Interviewer: How does a binder grip a surface where greasy helical side chains lie among charged groups and exposed backbone? That is the problem at this site on a type II toxin-antitoxin system VapC family toxin from Fibrobacter sp.

The target is: MATESSQKLKVYAETTFFSYLTGRLTTDRLVTYRQMLTRSWWTNVAPLCEVFVSQHVIAEAKDGDSEQADKRLSSIAGVSELDGFKPEVIELARKLIDGFAVPKTEGADALHIATAAYYGMDVLLTWNCKHMANPFTLPKTKKILEAAGFACPNVTTPERFMEDQENE

The starting nanobody is: QVQLVESGGGLVQAGGTLKLSCAASGSIGRILLMAWYRQAPGKQRELVASINGRGLILYADSVKGRFTISKDNAENTLYLRMNSLKPEDTAVYYCKALISSEGELYEYWGQGTQVTVSS

Predicted complex (target, then binder):
């Protein structure tokens, strides 16, 4: 059944989205497929949404090869920025780690989730299926966020965002 | 290998209604998204509305409340019902489909259909 959004969808796009958006084309078919999906989402969906990043996304986008970092930062330019350093966001990220929804070695992943939840994002858009869009940890993430008084965003990939559900 | 054919465009008075159709045919794989775009003379092509594979519908602010996008999955046909038309809605309307097949992503466009709204 089709779902009509009554408000403009709020989407927090974390760093892996921008990495695939601007990454060099390769001969790896899976990488290329994800790159094309990401670019298609940016072209076909983003203009109908409110897209957000945080300081955590910008900091990660600066890392690595300088040419690629410049491309990621250029694609982020003009995107609305959330304050991911609020004490409430930091504390929420700590609860995710303490509750084992995110490994303690992955503090940045916890900060992305906490930022998206704190600011009431509808979607956290990521390619990080290991620590964020992970079906084995998402129920725990949801439980911890709801216990803290926040709705859990739909943590998903560009592919899952577009995926047909009627056959499950 | 997919063909998109738009129809239903035409001339209509302001305040009027039109219904656009976009029939998809050919080797249709998994449709990830279908969308309507429009391009007015001298302007860049802009996204008007989309419906994704999960059934999520999104609209541009300029058309929200006046336009309704829908899809007939059995016939692979996309529709755009346009009510309360304004002269600023005058444009060529394009259908777009994003299709995944055998691990590849394909983007298809229709040829466009003209919508002209007179005052």
């Amino acid at each position: 059944m089709a779902t009509e959004s009554s408000q403009k969808l709020k989407v927090y796009a974390e760093t892996t989205f921008f990495s695939y958006l601007t990454g060099r084309l390769t001969t790896d078919r899976l990488v290329t497929y994800r790159q094309m999906l990401t670019r298609s989402w940016w072209t076909n969906v983003a203009p109908l949404c409110e897209v957000f990043v945080s300081q955590h996304v910008i900091a990660e986008a600066k890392d690595g090869d300088s040419e690629q970092a410049d491309k990621r930062l250029s694609s982020i330019a003009g995107v609305s920025e959330l304050d991911g350093f609020k004490p409430e966001v930091i504390e929420l990220a700590r609860k995710l780690i303490d509750g084992f929804a995110v490994p303690k070695t992955e503090g940045a992943d916890a900060l992305h989730i906490a930022t998206a939840a704190y600011y009431g994002m509808d979607v956290l858009l990521t390619w990080n299926c290991k620590h964020m869009a992970n079906p084995f940890t998402l129920p725990k993430t949801k439980k911890i966020l709801e216990a803290a008084g926040f709705a859990c965003p739909n943590v998903t990939t560009p592919e899952r965002f577009m995926e047909d559900q009627e056959n499950e | 290998q997919v063909q998109l054919v738009e129809s239903g465009g035409g001339l209509v008075q302001a305040g009027g209604t039109l219904k656009l159709s976009c029939a998809a045919s050919g080797s249709i794989g998994r449709i990830l998204l279908m969308a309507w775009y429009r391009q007015a003379p001298g302007k860049q092509r802009e996204l008007v509305a989309s419906i994704n594979g999960r059934g999520l519908i999104l609209y541009a602010d300029s058309v929200k409340g006046r336009f309704t996008i829908s899809k007939d999955n059995a016939e692979n046909t996309l529709y755009l019902r346009m009510n309360s038309l304004k002269p600023e809605d005058t444009a060529v309307y394009y259908c777009k489909a994003l299709i995944s097949s055998e691990g590849e992503l394909y983007e298809y466009w229709g040829q466009g259909t003209q919508v002209t709204v007179s005052s």

Designer: It has to cover the hydrophobic patches while leaving the polar groups with partners. All structures and binding outcomes here are computed by a model rather than measured. Numbering runs sequentially along each chain, with no antibody scheme.

Interviewer: What happens in the trial of Y59D, in the binder's CDR2?

Designer: It is predicted to be neutral, so the starting design stays. Y59 rests against target E4, whereas aspartate only grazes target L48, and binder L32 loses its contact with target M162. These contacts appear dispensable here.

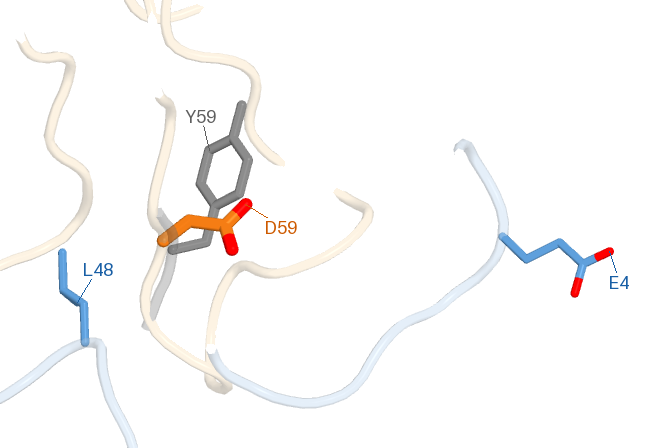
Y59D near target E4 and L48, with the old side chain gray, the new one orange and target residues blue. These views use one predicted model apiece and draw its polar contacts as dashes; the discussion ignores those that don't recur across predictions.

Interviewer: And R54N, in the same loop?

Designer: That is predicted to improve binding, and it becomes the working design. Arginine hydrogen-bonds to the backbone of target R160 and lies against Q165. Asparagine bonds to the F161 backbone instead and packs against E163 and D164, keeping the main-chain bond to E163. A short amide may fit this stretch more closely.

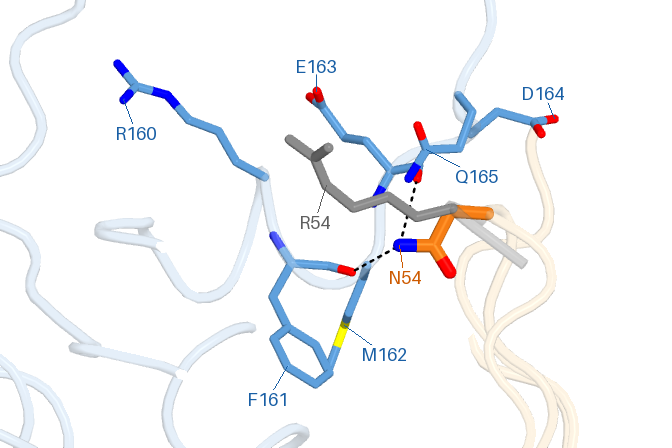
R54N beside target residues R160 through Q165.

Interviewer: What does S50H do in CDR2?

Designer: It is predicted to destabilize the complex severely. Serine just brushes target N44 and L48, and with histidine the model finds no reliable binding arrangement. There is probably too little room for a ring.

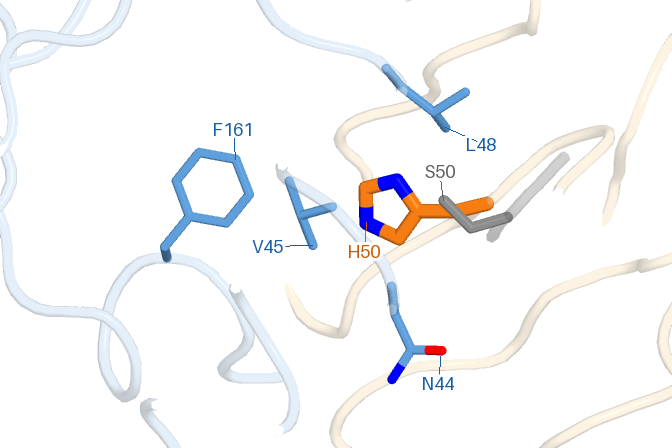
S50H with target N44, V45, L48 and F161.

Interviewer: How about L56T, also in CDR2?

Designer: It underperforms badly in silico. Leucine packs against target F161, while the threonine variant cannot be placed with confidence. A shorter, more polar side chain may cover that aromatic ring poorly.

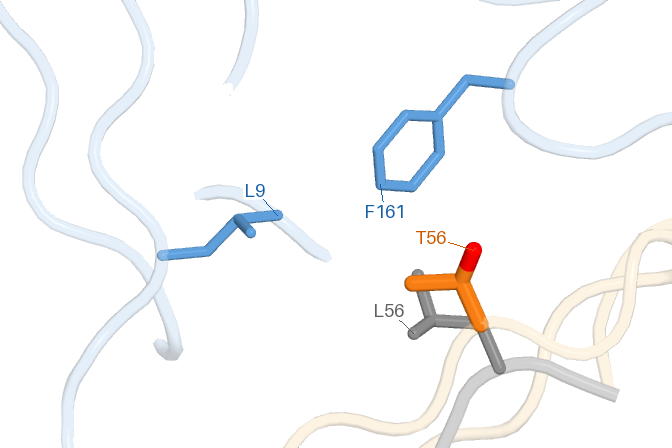
L56T near target L9 and F161.

Interviewer: Over in CDR3, what about L105M?

Designer: It is predicted to impair binding. Leucine sits against target Y33, M36 and L37, and methionine loses Y33. Binder K96 and L98 also lose packing on target N44 and S40, respectively. Leucine's branched shape seems to fill this helical patch better.

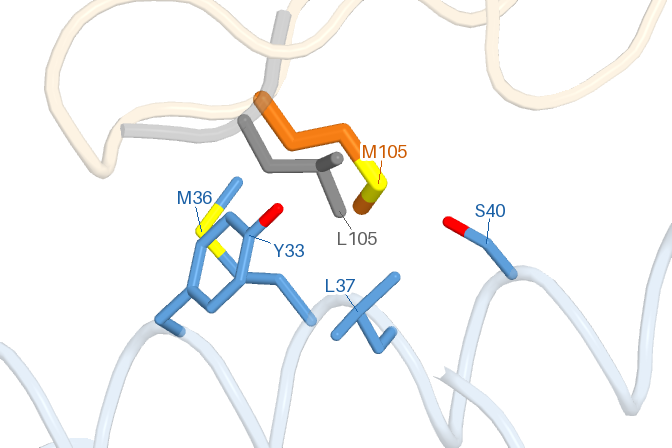
L105M facing target Y33, M36, L37 and S40.

Interviewer: And L105Q?

Designer: The prediction is strongly deleterious. Leucine's packing gives way to an uncertain placement of the whole binder, plausibly because an amide is a poor partner for hydrophobic side chains.

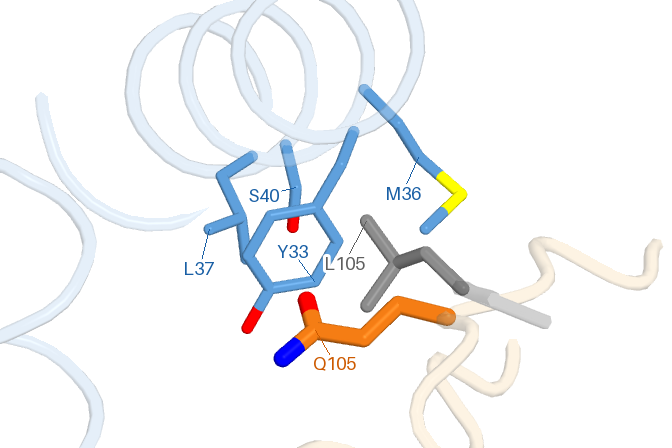
L105Q with target Y33, M36, L37 and S40.

Interviewer: Back in CDR2, how does L58N fare?

Designer: It is predicted to impair binding sharply. L58 lies against target L48, and asparagine yields no dependable complex. Losing a leucine-to-leucine contact is a likely cost.

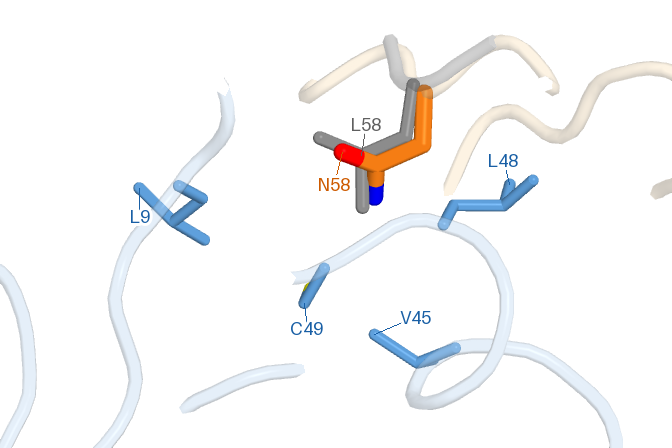
L58N laid onto the earlier design's pose, near target L9, V45, L48 and C49.

Interviewer: What about L105N?

Designer: It underperforms by a wide margin in silico, with no trustworthy pose. Asparagine resembles leucine in outline but is polar, so the patch at target Y33, M36 and L37 seems to need hydrophobicity as well as shape.

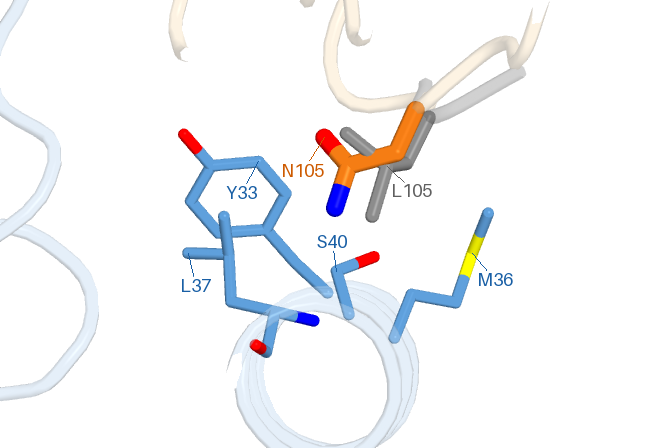
L105N against target Y33, M36, L37 and S40.

Interviewer: And L58Y?

Designer: A large destabilization is predicted, and the model cannot settle on a binding mode. Tyrosine offers plenty of nonpolar surface, but may be too bulky for the space leucine occupies beside target L48.

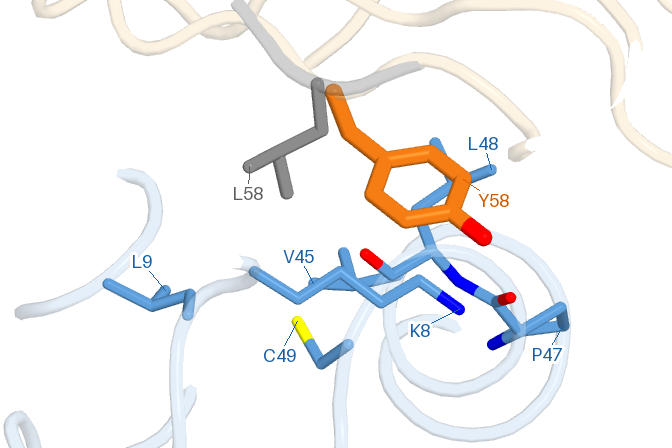
L58Y laid onto the earlier design's pose, among target K8, L9, V45, P47, L48 and C49.

Interviewer: What comes of R30N+N54S, spanning CDR1 and CDR2?

Designer: The pair is predicted to be highly deleterious. Binder R30 packs on target E163, and N54 bonds to the backbone at F161 and E163. The variant has no reliable pose. Losing a positive charge near glutamate could matter, as could losing the amide, but their effects cannot be separated.

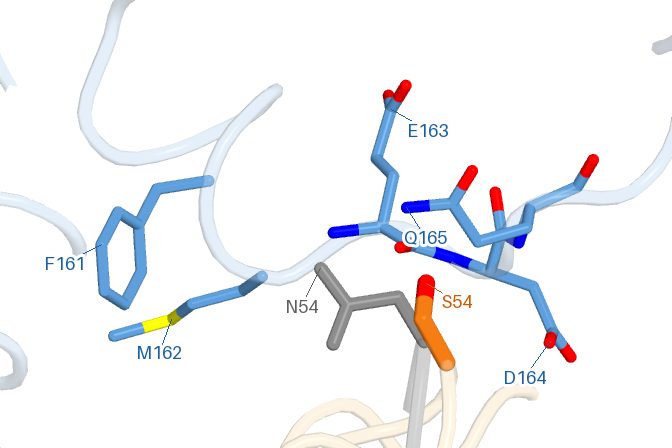
N54S laid onto the earlier design's pose, beside target F161 through Q165.

Interviewer: How does G103L do in CDR3?

Designer: It outperforms the working design in silico and replaces it. Glycine hardly reaches target Y33, while leucine packs against it, probably covering more of the ring. Elsewhere, binder N52 gains packing on target F161, while binder L32 and K96 lose theirs on target M162 and N44, respectively.

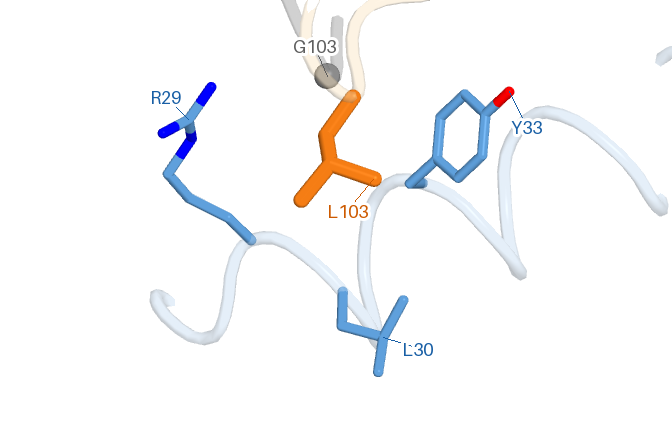
G103L near target R29, L30 and Y33.

Interviewer: What does L58I do?

Designer: It is predicted to impair binding greatly. Leucine now touches target L9 and L48, and isoleucine keeps only L48. The packing shifts of binder N52, L32 and K96 also reverse. Together with asparagine and tyrosine, this suggests that the position needs leucine's particular shape.

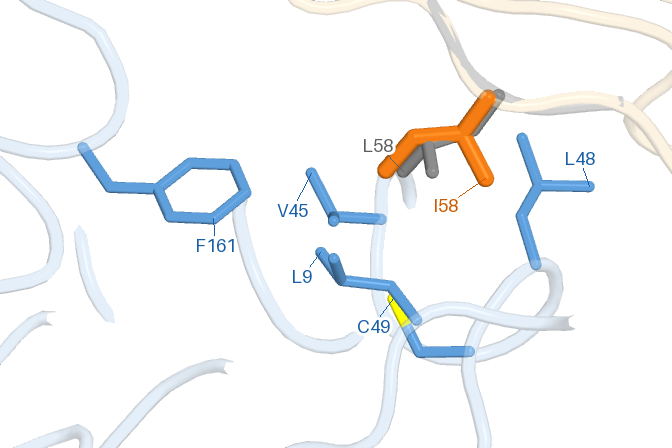
L58I with target L9, V45, L48, C49 and F161.

Interviewer: And L33D+I57T, in CDR1 and CDR2?

Designer: Together they are predicted to destabilize the complex heavily, leaving no credible pose. Binder L33 packs on target N44, whereas I57 has no lasting contact at this stage. Burying a charge at 33 is a possible cause, but neither change is tested alone.

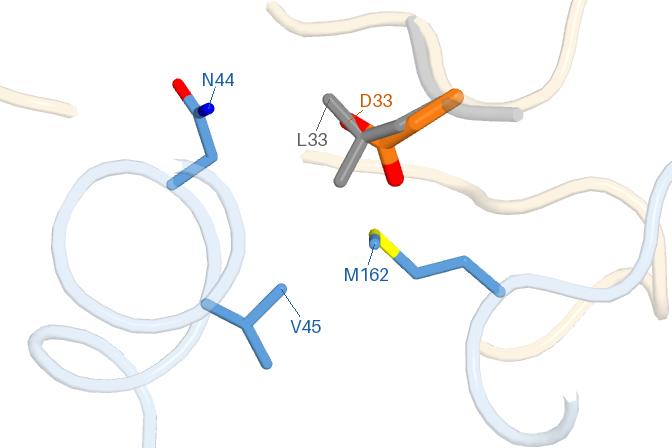
L33D laid onto the earlier design's pose, near target N44, V45 and M162.

Interviewer: What about N52T+G55R, both in CDR2?

Designer: This pair is predicted to be beneficial and is carried forward. Threonine keeps N52's packing on target M162 but gives up its hydrogen bond and packing with F161. Position 55 makes no consistent contact as either glycine or arginine. Binder L32 gains target M162 and E163, and binder L33 gains M162, while N54 loses its main-chain bond to E163. Closer packing around M162 may explain the gain, though neither change can take the credit alone.

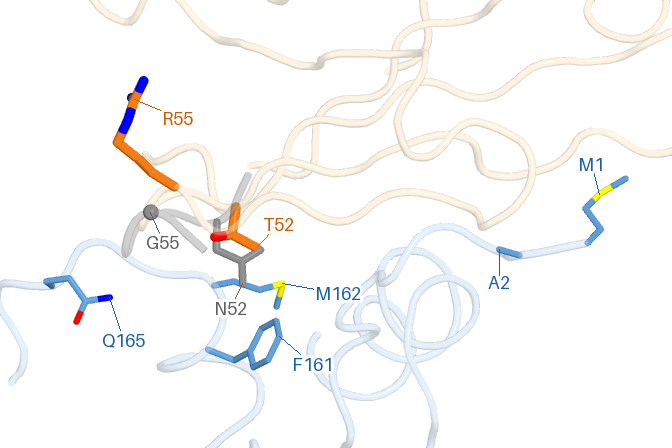
N52T+G55R with target M1, A2, F161, M162 and Q165.

Interviewer: How does S100T+E102N fare in CDR3?

Designer: It is predicted to be neutral, so the working design stands. Threonine, like serine, hydrogen-bonds to target Y33 and packs against it. Position 102 keeps its backbone hydrogen bond to target R29.

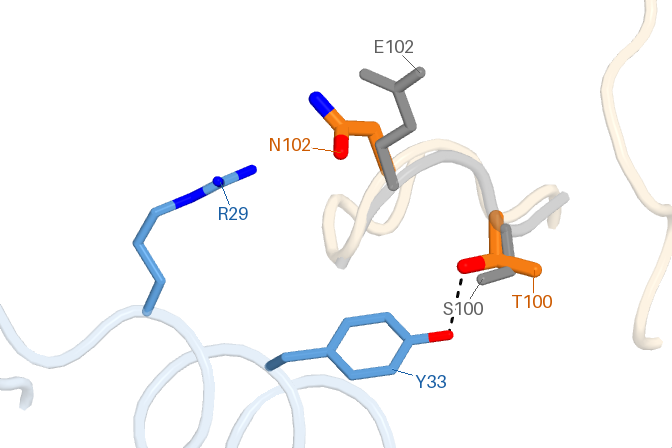
S100T+E102N beside target R29 and Y33.

Interviewer: And L32Q, in CDR1?

Designer: It underperforms in silico. Leucine packs on target M162 and E163, while glutamine merely skims these and Y33, L37 and E159. Binder S100 also loses its hydrogen bond to target Y33. The amide seems a poor substitute for nonpolar packing here.

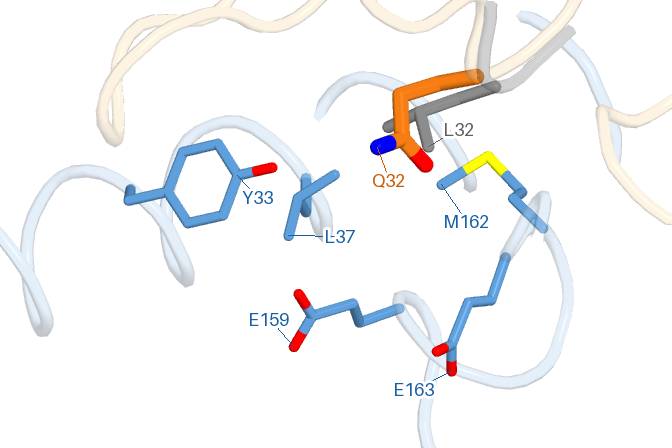
L32Q among target Y33, L37, E159, M162 and E163.

Interviewer: What does E102N do by itself?

Designer: No appreciable effect on binding is predicted, and it is not kept. The bond to target R29 uses the binder's backbone, which probably explains why the charge matters little.

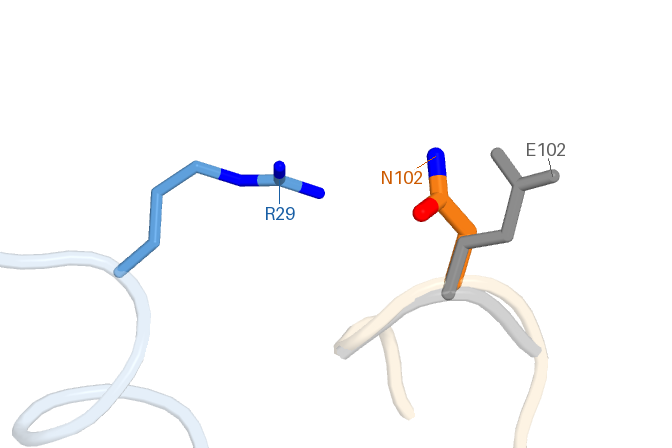
E102N next to target R29.

Interviewer: Which design comes out best overall?

Designer: The one carrying R54N+G103L+N52T+G55R. It far outperforms the start in silico, with a confidently modelled interface.

Its sequence is: QVQLVESGGGLVQAGGTLKLSCAASGSIGRILLMAWYRQAPGKQRELVASITGNRLILYADSVKGRFTISKDNAENTLYLRMNSLKPEDTAVYYCKALISSELELYEYWGQGTQVTVSS

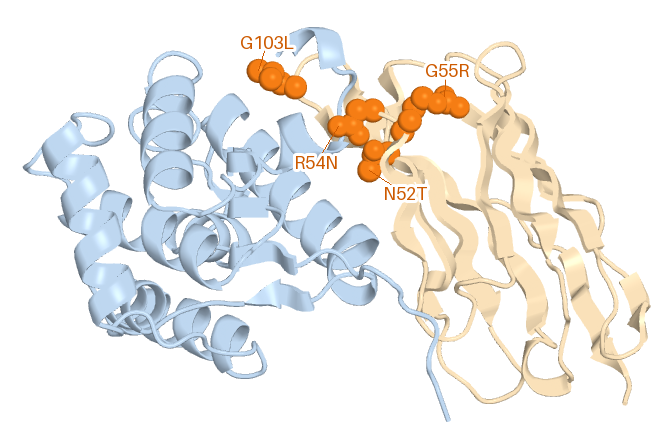
The final complex, with the target pale blue, the binder pale orange and side chains that differ from the start as orange spheres.

Interviewer: So what does this target want from a binder?

Designer: The predictions favor well-fitted leucines on its hydrophobic patches: binder L103 and L105 at target Y33, L56 at F161, L58 at L9 and L48, and L32 at M162. Along the target backbone from F161 to E163, they favor asparagine over arginine at binder 54, with T52 and R55 supported only as a pair.

Polar contacts complete the modelled interface. Binder S50, Y37 and K96 hydrogen-bond to target N44, and binder S100 to target Y33. Binder R30 forms salt bridges with target E159 and E163, and binder D61 with target K8, though no trial isolates these. Binder positions 59, 100 and 102 tolerate the changes tried.

The predictions argue against a bulky side chain at 50, polar replacements at 32, 56, 58 and 105, and even similar hydrophobic residues in place of leucine at 58 and 105.